# Antibody Fv design against exodeoxyribonuclease 7 small subunit

The target is the bacterial exodeoxyribonuclease 7 small subunit.

Target sequence: MTKFNFEKAMERLEQIIDNLESGNLSLDESIKVFEEGVELSKKCYEKLSKAELKVKQLIKTDSGEFELGLFSEENQ

Starting Fv, numbered sequentially along each chain: VH: EVQLVESGGGLVQPGGSLRLSCAASGFTVEDYSMHWVRQAPGKGLEWVASIWLEFDLTYYADSVKGRFTISADTSKNTAYLQMNSLRAEDTAVYYCARLINGEKKKIVYAMDYWGQGTLVTVSS VL: DIQMTQSPSSLSASVGDRVTITCRASQSDSDFVAWYQQKPGKAPKLLIYSATTLQSGVPSRFSGSRSGTDFTLTISSLQPEDFATYYCQQVDFRTHTFGQGTKVEIK

Here is the predicted structure of the unmutated complex.
């Protein structure tokens, strides 16, 4: 099981936004902080997408429907 | 008191494997980014890998990518470095370090606590 | 990738001297530069972060500054315990580049 902590990720994103909005960062610093925000946001989206896929697989199994291969990757 | 203690270093032949441990006390490893930095005998510092466990993000230096794996076990409050396909140039003292936990309005990137290191020697 | 070129590679100075160590980034980047002190046989110790901010517990004789791509660590009045090697580091959430180090020897 991944240790991904959505609440902590959102807190870090809020900190990043506060820093970008503060006006205390140079352009180069703002780019670096923004890049962290983008990486973290992508990770959040990735985790949400995997959770959605897992729910779809469970719903399909319960209904008796079969979906070939598209979501056969392990959700471990 | 914050402490980091590395272990698992030793003598290994080229192509071999070792697993380094970084046991932490005084803080929770999942709340910080943990890093491995190495120093070859008589040489400078070289960053190796980092893990942001709570964000499931890992990063590697090009020199070790594909051969080394950083991980952590929250139940043991310990970070790890699995080193495979070791080469002579991997010979170094390996330090673990944590990234400083900055304030709400100030992003900080710096390693505020380091362990005392563990020696890895890769030699036939 | 950013490269950090540190100068000088070594220096000798007397107690009380002002010592200046420079680290030049290969291209314009950020104030996310840290300075570390490493004594023989010991782990590095953080002195300065964000180019100019003094870490808690570090003596005020240490200071950091930036001019363009040049980052400077200054020891205003060298003490015997300042014998060490000093490293700069360009840091962000992903990228970590150390300078090659400056060995400071006390005359």
């Amino acid at each position: 099981m991944t240790k991904f902590n959505f609440e902590k990720a959102m807190e870090r994103l809020e900190q990043i936004i506060d820093n970008l909005e503060s006006g205390n960062l140079s352009l180069d610093e703002s780019i670096k902080v923004f890049e962290e925000g983008v990486e973290l946001s992508k990770k959040c989206y990735e985790k949400l997408s995997k959770a959605e896929l897992k729910v779809k697989q469970l719903i399909k199994t319960d209904s008796g429907e079969f979906e070939l291969g598209l979501f056969s990757e392990e959700n471990q | 008191e914050v402490q980091l203690v590395e272990s698992g270093g030793g003598l290994v032949q080229p192509g071999g494997s070792l697993r380094l441990s970084c046991a932490a006390s005084g803080f929770t490893v999942e709340d910080y980014s943990m890093h491995w930095v190495r120093q070859a005998p008589g040489k400078g510092l070289e960053w190796v890998a980092s893990i942001w466990l709570e964000f499931d993000l890992t990063y590697y230096a090009d020199s070790v990518k594909g051969r080394f794996t950083i991980s952590a076990d929250t139940s043991k409050n310990t970070a790890y470095l699995q080193m495979n396909s070791l080469r002579a140039e991997d010979t170094a003292v390996y330090y673990c370090a944590r990234l400083i936990n900055g304030e709400k309005k100030k992003i900080v990137y710096a390693m505020d606590y380091w362990g005392q290191g563990t020696l890895v020697t890769v030699s036939s | 990738d950013i490269q950090m070129t540190q100068s000088p590679s070594s220096l000798s100075a007397s107690v009380g001297d002002r010592v200046t160590i420079t680290c030049r980034a290969s291209q314009s980047d950020s104030d996310f530069v840290a300075w570390y002190q490493q004594k023989p046989g010991k782990a590095p110790k953080l002195l300065i972060y964000s180019a100019t901010t003094l870490q808690s517990g570090v003596p005020s004789r240490f200071s950091g500054s930036r001019s363009g791509t040049d980052f400077t660590l200054t020891i205003s009045s060298l003490q015997p315990e300042d014998f060490a090697t000093y490293y700069c580091q360009q840091v962000d959430f992903r990228t970590h580049t150390f300078g090659q180090g400056t060995k400071v020897e006390i005359k």

Every structure and binding outcome described here is a computational prediction, not a measurement.

## Round 1

Heavy-chain E54->D + light-chain F32->E ranks lower than the starting design, which remains the template for further substitutions. Heavy-chain D54 keeps the backbone hydrogen bond to target N5. Light-chain F32 lies against target E29, K32 and V33, whereas glutamate loses V33 and brings a negative charge near E29. That repulsion may be the larger cost, though the substitutions are not tested separately.

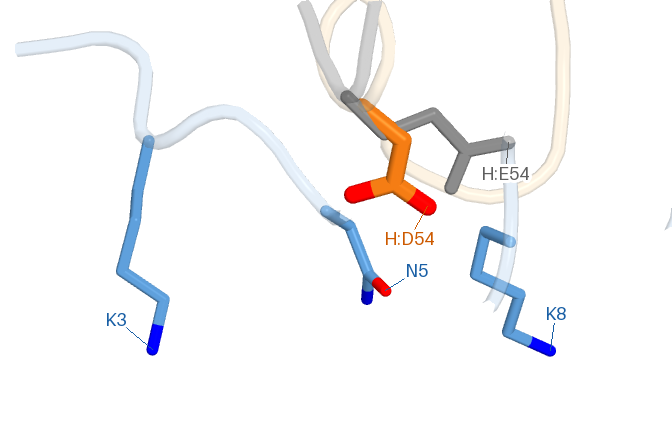
Heavy-chain E54->D, with the old side chain gray, the new one orange, and target K3, N5 and K8 blue. These views use one predicted model apiece and draw its polar contacts as dashes; only those that persist from model to model count as bonds in the text.

## Round 2

Heavy-chain K106->T + I107->A is predicted to weaken binding. In the template, K106 only grazes the target, while I107 rests on target Q15, N19 and V33. The variant cannot be placed reliably, so lost isoleucine packing is only a plausible explanation.

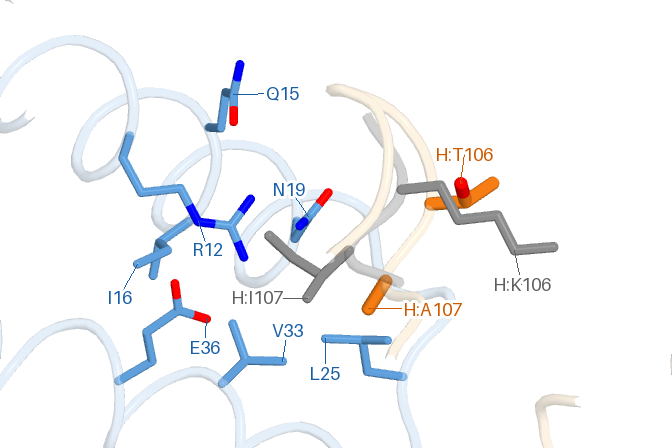
Heavy-chain K106->T + I107->A, with target residues including Q15, I16, N19 and V33.

## Round 3

Heavy-chain D56->G + I107->L + light-chain D29->S gives a large predicted loss. It removes the carboxylates that pair heavy-chain D56 with target K43 and K47, and light-chain D29 with target K32, and it changes the branching at heavy-chain 107. No dependable pose emerges to show which matters most.

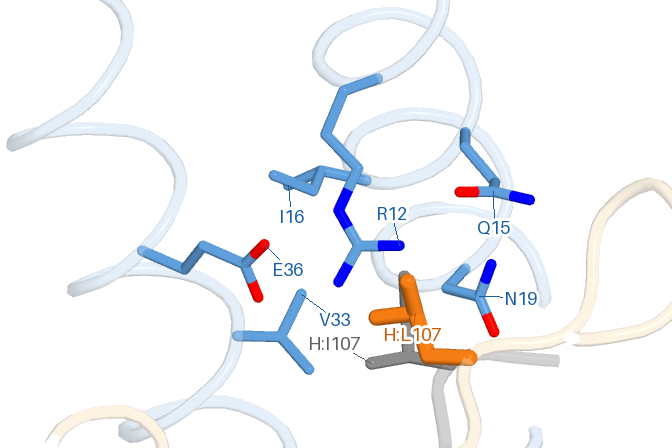
Heavy-chain I107->L, with target residues including R12, Q15, N19 and V33.

## Round 4

With heavy-chain F55->Q + light-chain D31->N + R94->A, predicted binding is reduced. In the template, heavy-chain F55 sits among target K8, A9, R12 and L40, and light-chain R94 pairs with target E39. Losing these may outweigh any relief of the repulsion between light-chain D31 and target E29, but the new pose is uncertain.

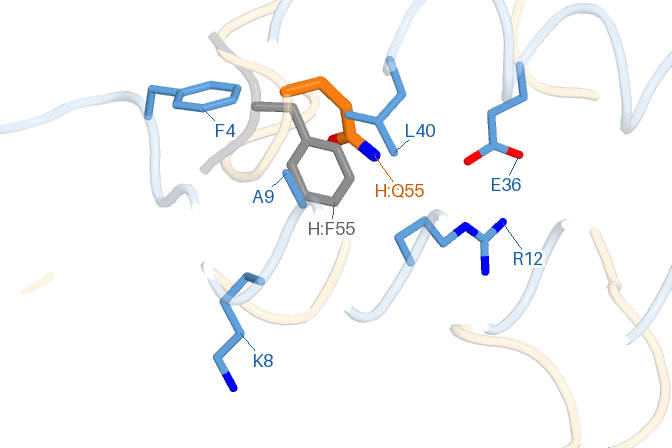
Heavy-chain F55->Q, with target residues including K8, A9, R12 and L40.

## Round 5

Heavy-chain E54->F + light-chain D29->E ranks lower. Both positions keep their partners: heavy-chain F54 meets target N5 and K8, and light-chain E29 pairs with target K32. Elsewhere, heavy-chain F55 slips off target K8 and light-chain F93 off target E35, suggesting that the larger side chains disturb other packing.

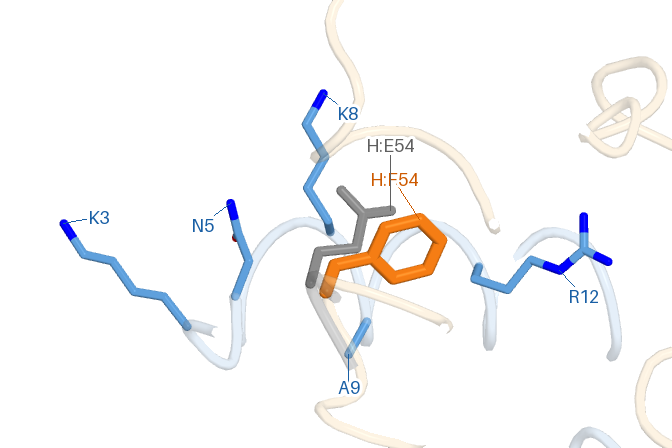
Heavy-chain E54->F, with target K3, N5, K8, A9 and R12.

## Round 6

Heavy-chain D56->E + L57->S + Y59->H brings a predicted gain and becomes the template. E56 gives up the salt bridge to target K43 but keeps its backbone hydrogen bond there, still pairs with target K47 and now reaches target F4.

Heavy-chain S57 and H59 both hydrogen-bond to target E39, where previously leucine leaned on target K43 and tyrosine hardly reached E39. Supplying donors to this carboxylate plausibly helps, although the three substitutions share the credit.

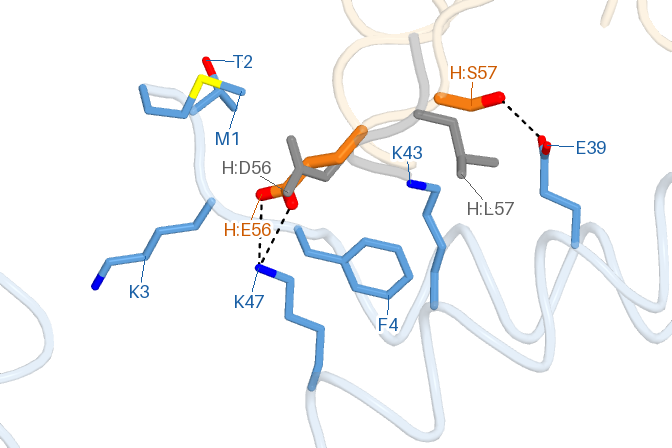
Heavy-chain D56->E + L57->S, with target residues including F4, E39, K43 and K47.

## Round 7

The modelled interface deteriorates with heavy-chain E56->G + S57->F. Glycine retains the backbone bond to target K43 but loses the packing on target F4 and the salt bridge to K47. Phenylalanine covers target E39, L40 and K43 but cannot donate serine's hydrogen bond. The added packing apparently fails to make up for these losses.

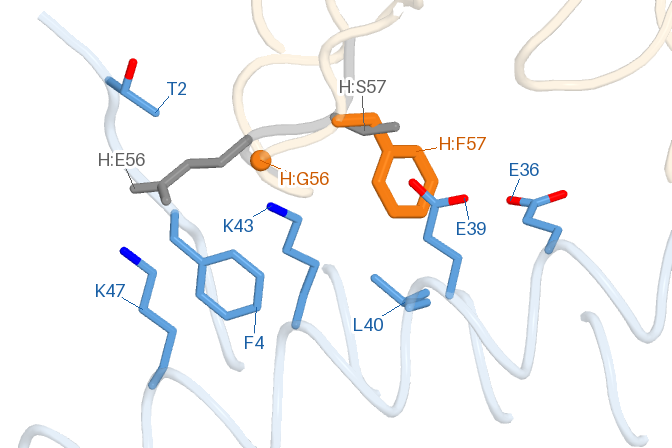
Heavy-chain E56->G + S57->F, with target residues including F4, E39, L40, K43 and K47.

## Round 8

Heavy-chain F55->E + light-chain D31->H is a predicted loss. Heavy-chain 55 leaves target K8, A9 and R12 and puts its new charge near target E36, while the backbone bond from heavy-chain E54 to target N5 disappears. Light-chain H31 replaces repulsion with a hydrogen bond to target E29, which looks favorable, so removing the aromatic ring is the likelier cause.

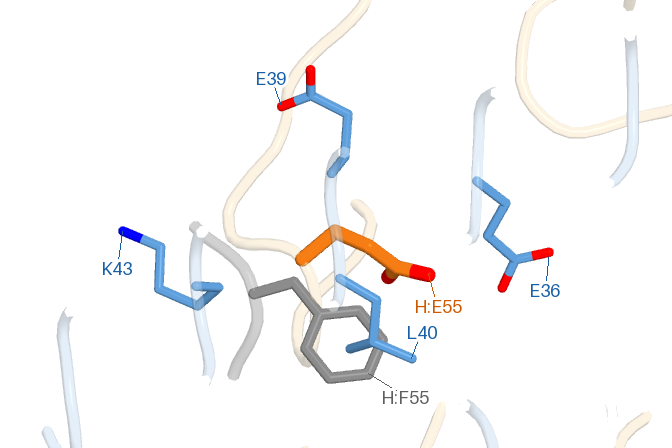
Heavy-chain F55->E, with the old binder overlaid on the new pose and target E36, E39, L40 and K43.

## Round 9

Heavy-chain K104->G + light-chain R94->S leaves predicted binding essentially unchanged, and the template stays. Heavy-chain 104 bonds to target Q15 through its backbone, which glycine can also do. Light-chain R94 only brushes target E39 in this template, so serine's lack of a steady contact may cost little.

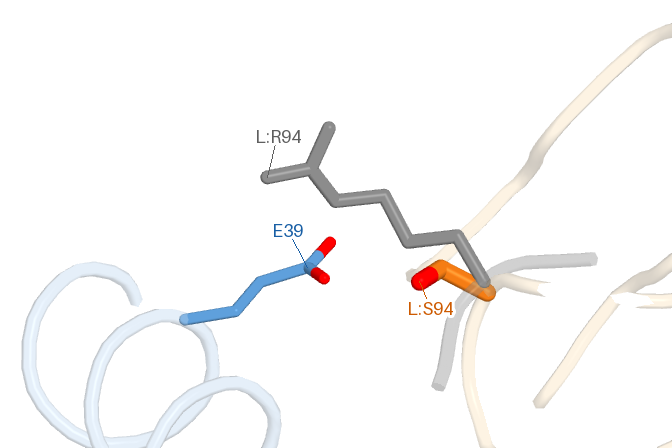
Light-chain R94->S, with target E39.

## Round 10

Heavy-chain L53->A + E54->S is predicted to strengthen binding and is carried forward. The smaller side chains give up packing on target T2 and K8, while the backbone bond to target N5 survives.

Heavy-chain D31 now forms a salt bridge with target K8, and heavy-chain N101 gains backbone hydrogen bonds to target R12 and Q15. Trimming CDR-H2 may free the lysine for a new partner and let neighboring loops settle.

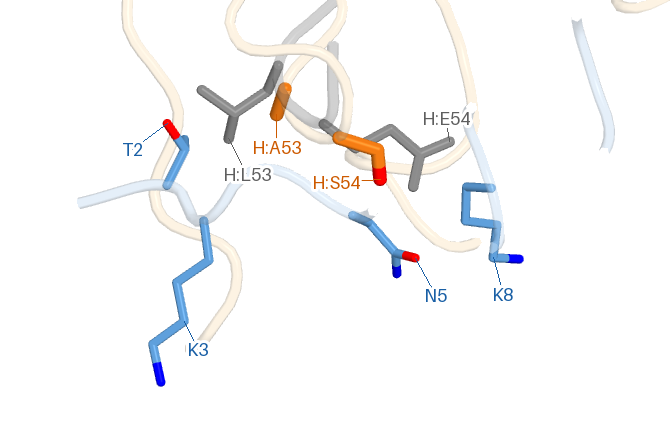
Heavy-chain L53->A + E54->S, with target T2, K3, N5 and K8.

## Round 11

Heavy-chain G102->E + light-chain D29->S ranks about level with the template and is not kept. Heavy-chain E102 gains a hydrogen bond to target Q15 as heavy-chain N101 and E103 lose theirs. Light-chain 29 trades a salt bridge with target K32 for a backbone bond to target D28, while light-chain D92 takes over the lysine. The exchanges appear to cancel.

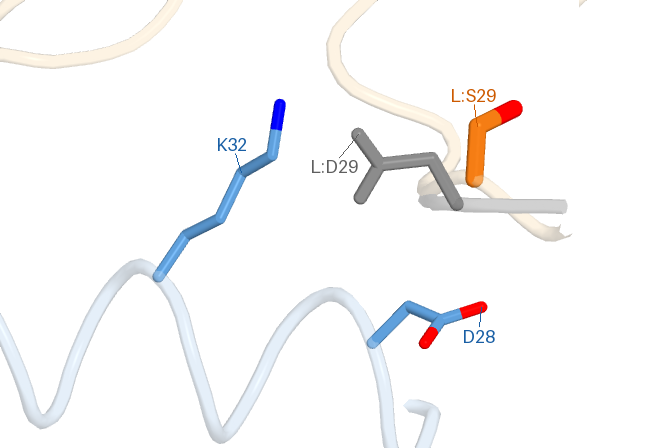
Light-chain D29->S, with target D28 and K32.

## Round 12

Light-chain D31->K + F93->H makes no clear difference to predicted binding, so the template stands. Lysine removes the repulsion with target E29 and keeps the backbone bond to it. Histidine exchanges packing on target E35 for E36 and E39, hydrogen-bonding to the latter. These contacts do not explain the absence of a gain.

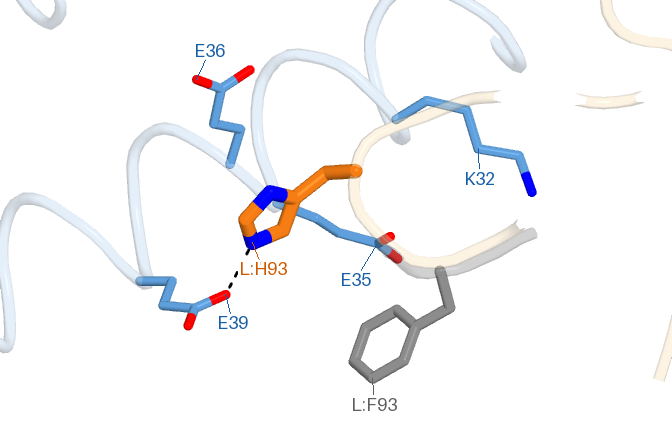
Light-chain F93->H, with the old binder overlaid on the new pose and target K32, E35, E36 and E39.

## Round 13

With heavy-chain M111->F + light-chain F32->M, the modelled interface improves, giving a new template. Light-chain M32 stays against target E29 and K32 but lets go of V33. Heavy-chain 111 has no stable target contact before or after.

The new contacts arise elsewhere: heavy-chain framework residue T74 engages target M1 and T2, and heavy-chain I107 reaches target R12. A shift in how the Fv sits is possible, but the local contacts do not account for the result.

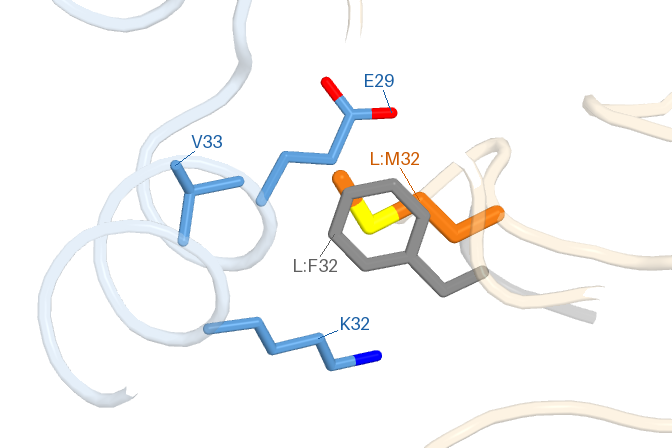
Light-chain F32->M, with target E29, K32 and V33.

## Round 14

Heavy-chain K104->Q + light-chain D31->S + F93->P reduces predicted binding. Heavy-chain 104 loses only marginal contacts, and light-chain S31 gains a hydrogen bond to target E29. Proline, however, scarcely reaches target E35. Its light-chain neighbors also lose contacts, Q90 and V91 with target K32 and R94 with target E36, suggesting that its constrained backbone distorts CDR-L3.

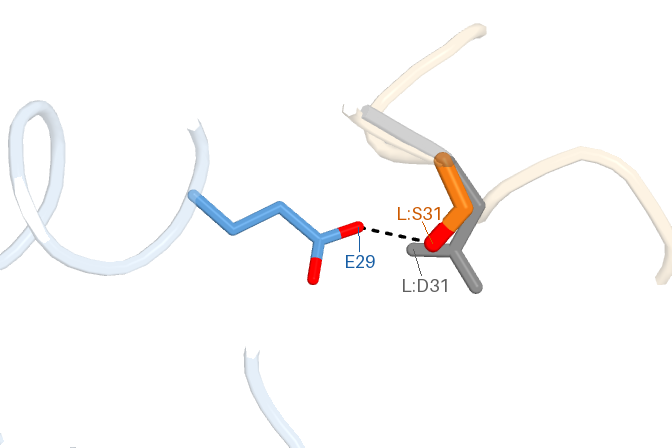
Light-chain D31->S, with target E29.

## Round 15

Heavy-chain S33->A + light-chain M32->W ranks lower. Neither residue at heavy-chain 33 steadily touches the target. Tryptophan restores packing on target V33, but heavy-chain T74 loses target M1 and T2, and heavy-chain N101 loses its bond to target R12. The bulky ring may shift the Fv, though an indirect effect of the alanine is also possible.

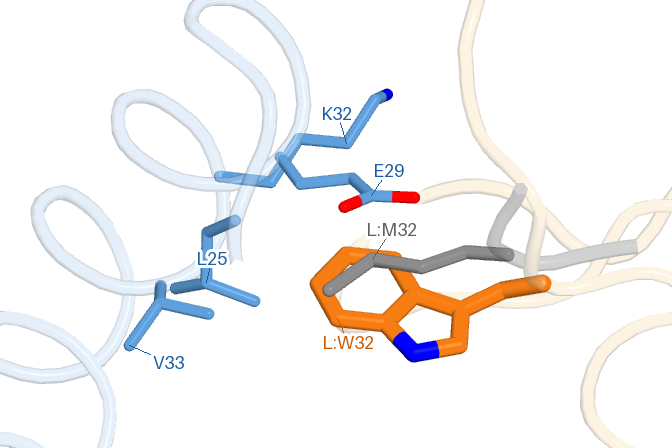
Light-chain M32->W, with target L25, E29, K32 and V33.

## Final design

The best design comes from round 13 and ranks far higher than the start, with a confidently predicted interface. It carries heavy-chain L53->A + E54->S + D56->E + L57->S + Y59->H + M111->F and light-chain F32->M.

Final sequence: VH: EVQLVESGGGLVQPGGSLRLSCAASGFTVEDYSMHWVRQAPGKGLEWVASIWASFESTHYADSVKGRFTISADTSKNTAYLQMNSLRAEDTAVYYCARLINGEKKKIVYAFDYWGQGTLVTVSS VL: DIQMTQSPSSLSASVGDRVTITCRASQSDSDMVAWYQQKPGKAPKLLIYSATTLQSGVPSRFSGSRSGTDFTLTISSLQPEDFATYYCQQVDFRTHTFGQGTKVEIK

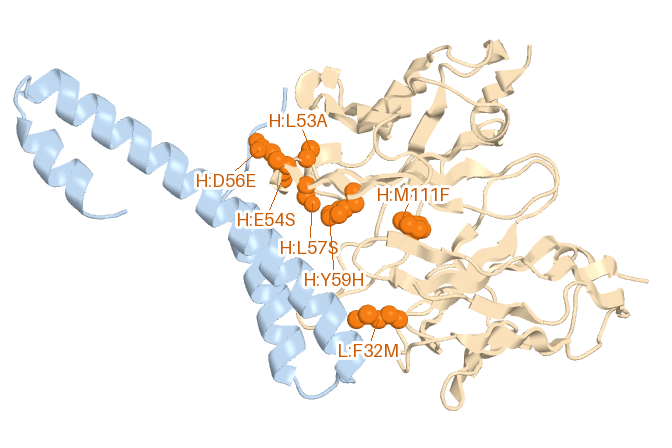
The final complex, with the target pale blue, the binder pale orange and side chains that differ from the start as orange spheres.

## What the predictions favor

Substitutions are always tested in groups, so preferences at single positions are inferences.

In the heavy chain, the predictions favor small residues at 53 and 54, with the backbone of 54 bonded to target N5. They favor an aromatic ring at 55 against target K8, A9, R12 and L40, glutamate at 56 reaching target F4 and K47, and hydrogen-bond donors at 57 and 59 near target E39. Heavy-chain I107 supplies hydrophobic packing, supported by CDR-H3 backbone bonds to target R12, Q15 and N19.

In the light chain, they favor a flexible, nonpolar methionine at 32 against target E29 and K32, and a CDR-L3 that stays in contact with target K32, E35, E36 and E39.

Predicted losses accompany polar replacements for heavy-chain F55, glycine at heavy-chain 56, phenylalanine at heavy-chain 54 or 57, and alanine or leucine at heavy-chain 107. They also accompany glutamate or tryptophan at light-chain 32 and proline at light-chain 93. No variant that relieves the repulsion between light-chain D31 and target E29 ranks higher, so the predictions favor preserving the main packing and backbone bonds over correcting that charge.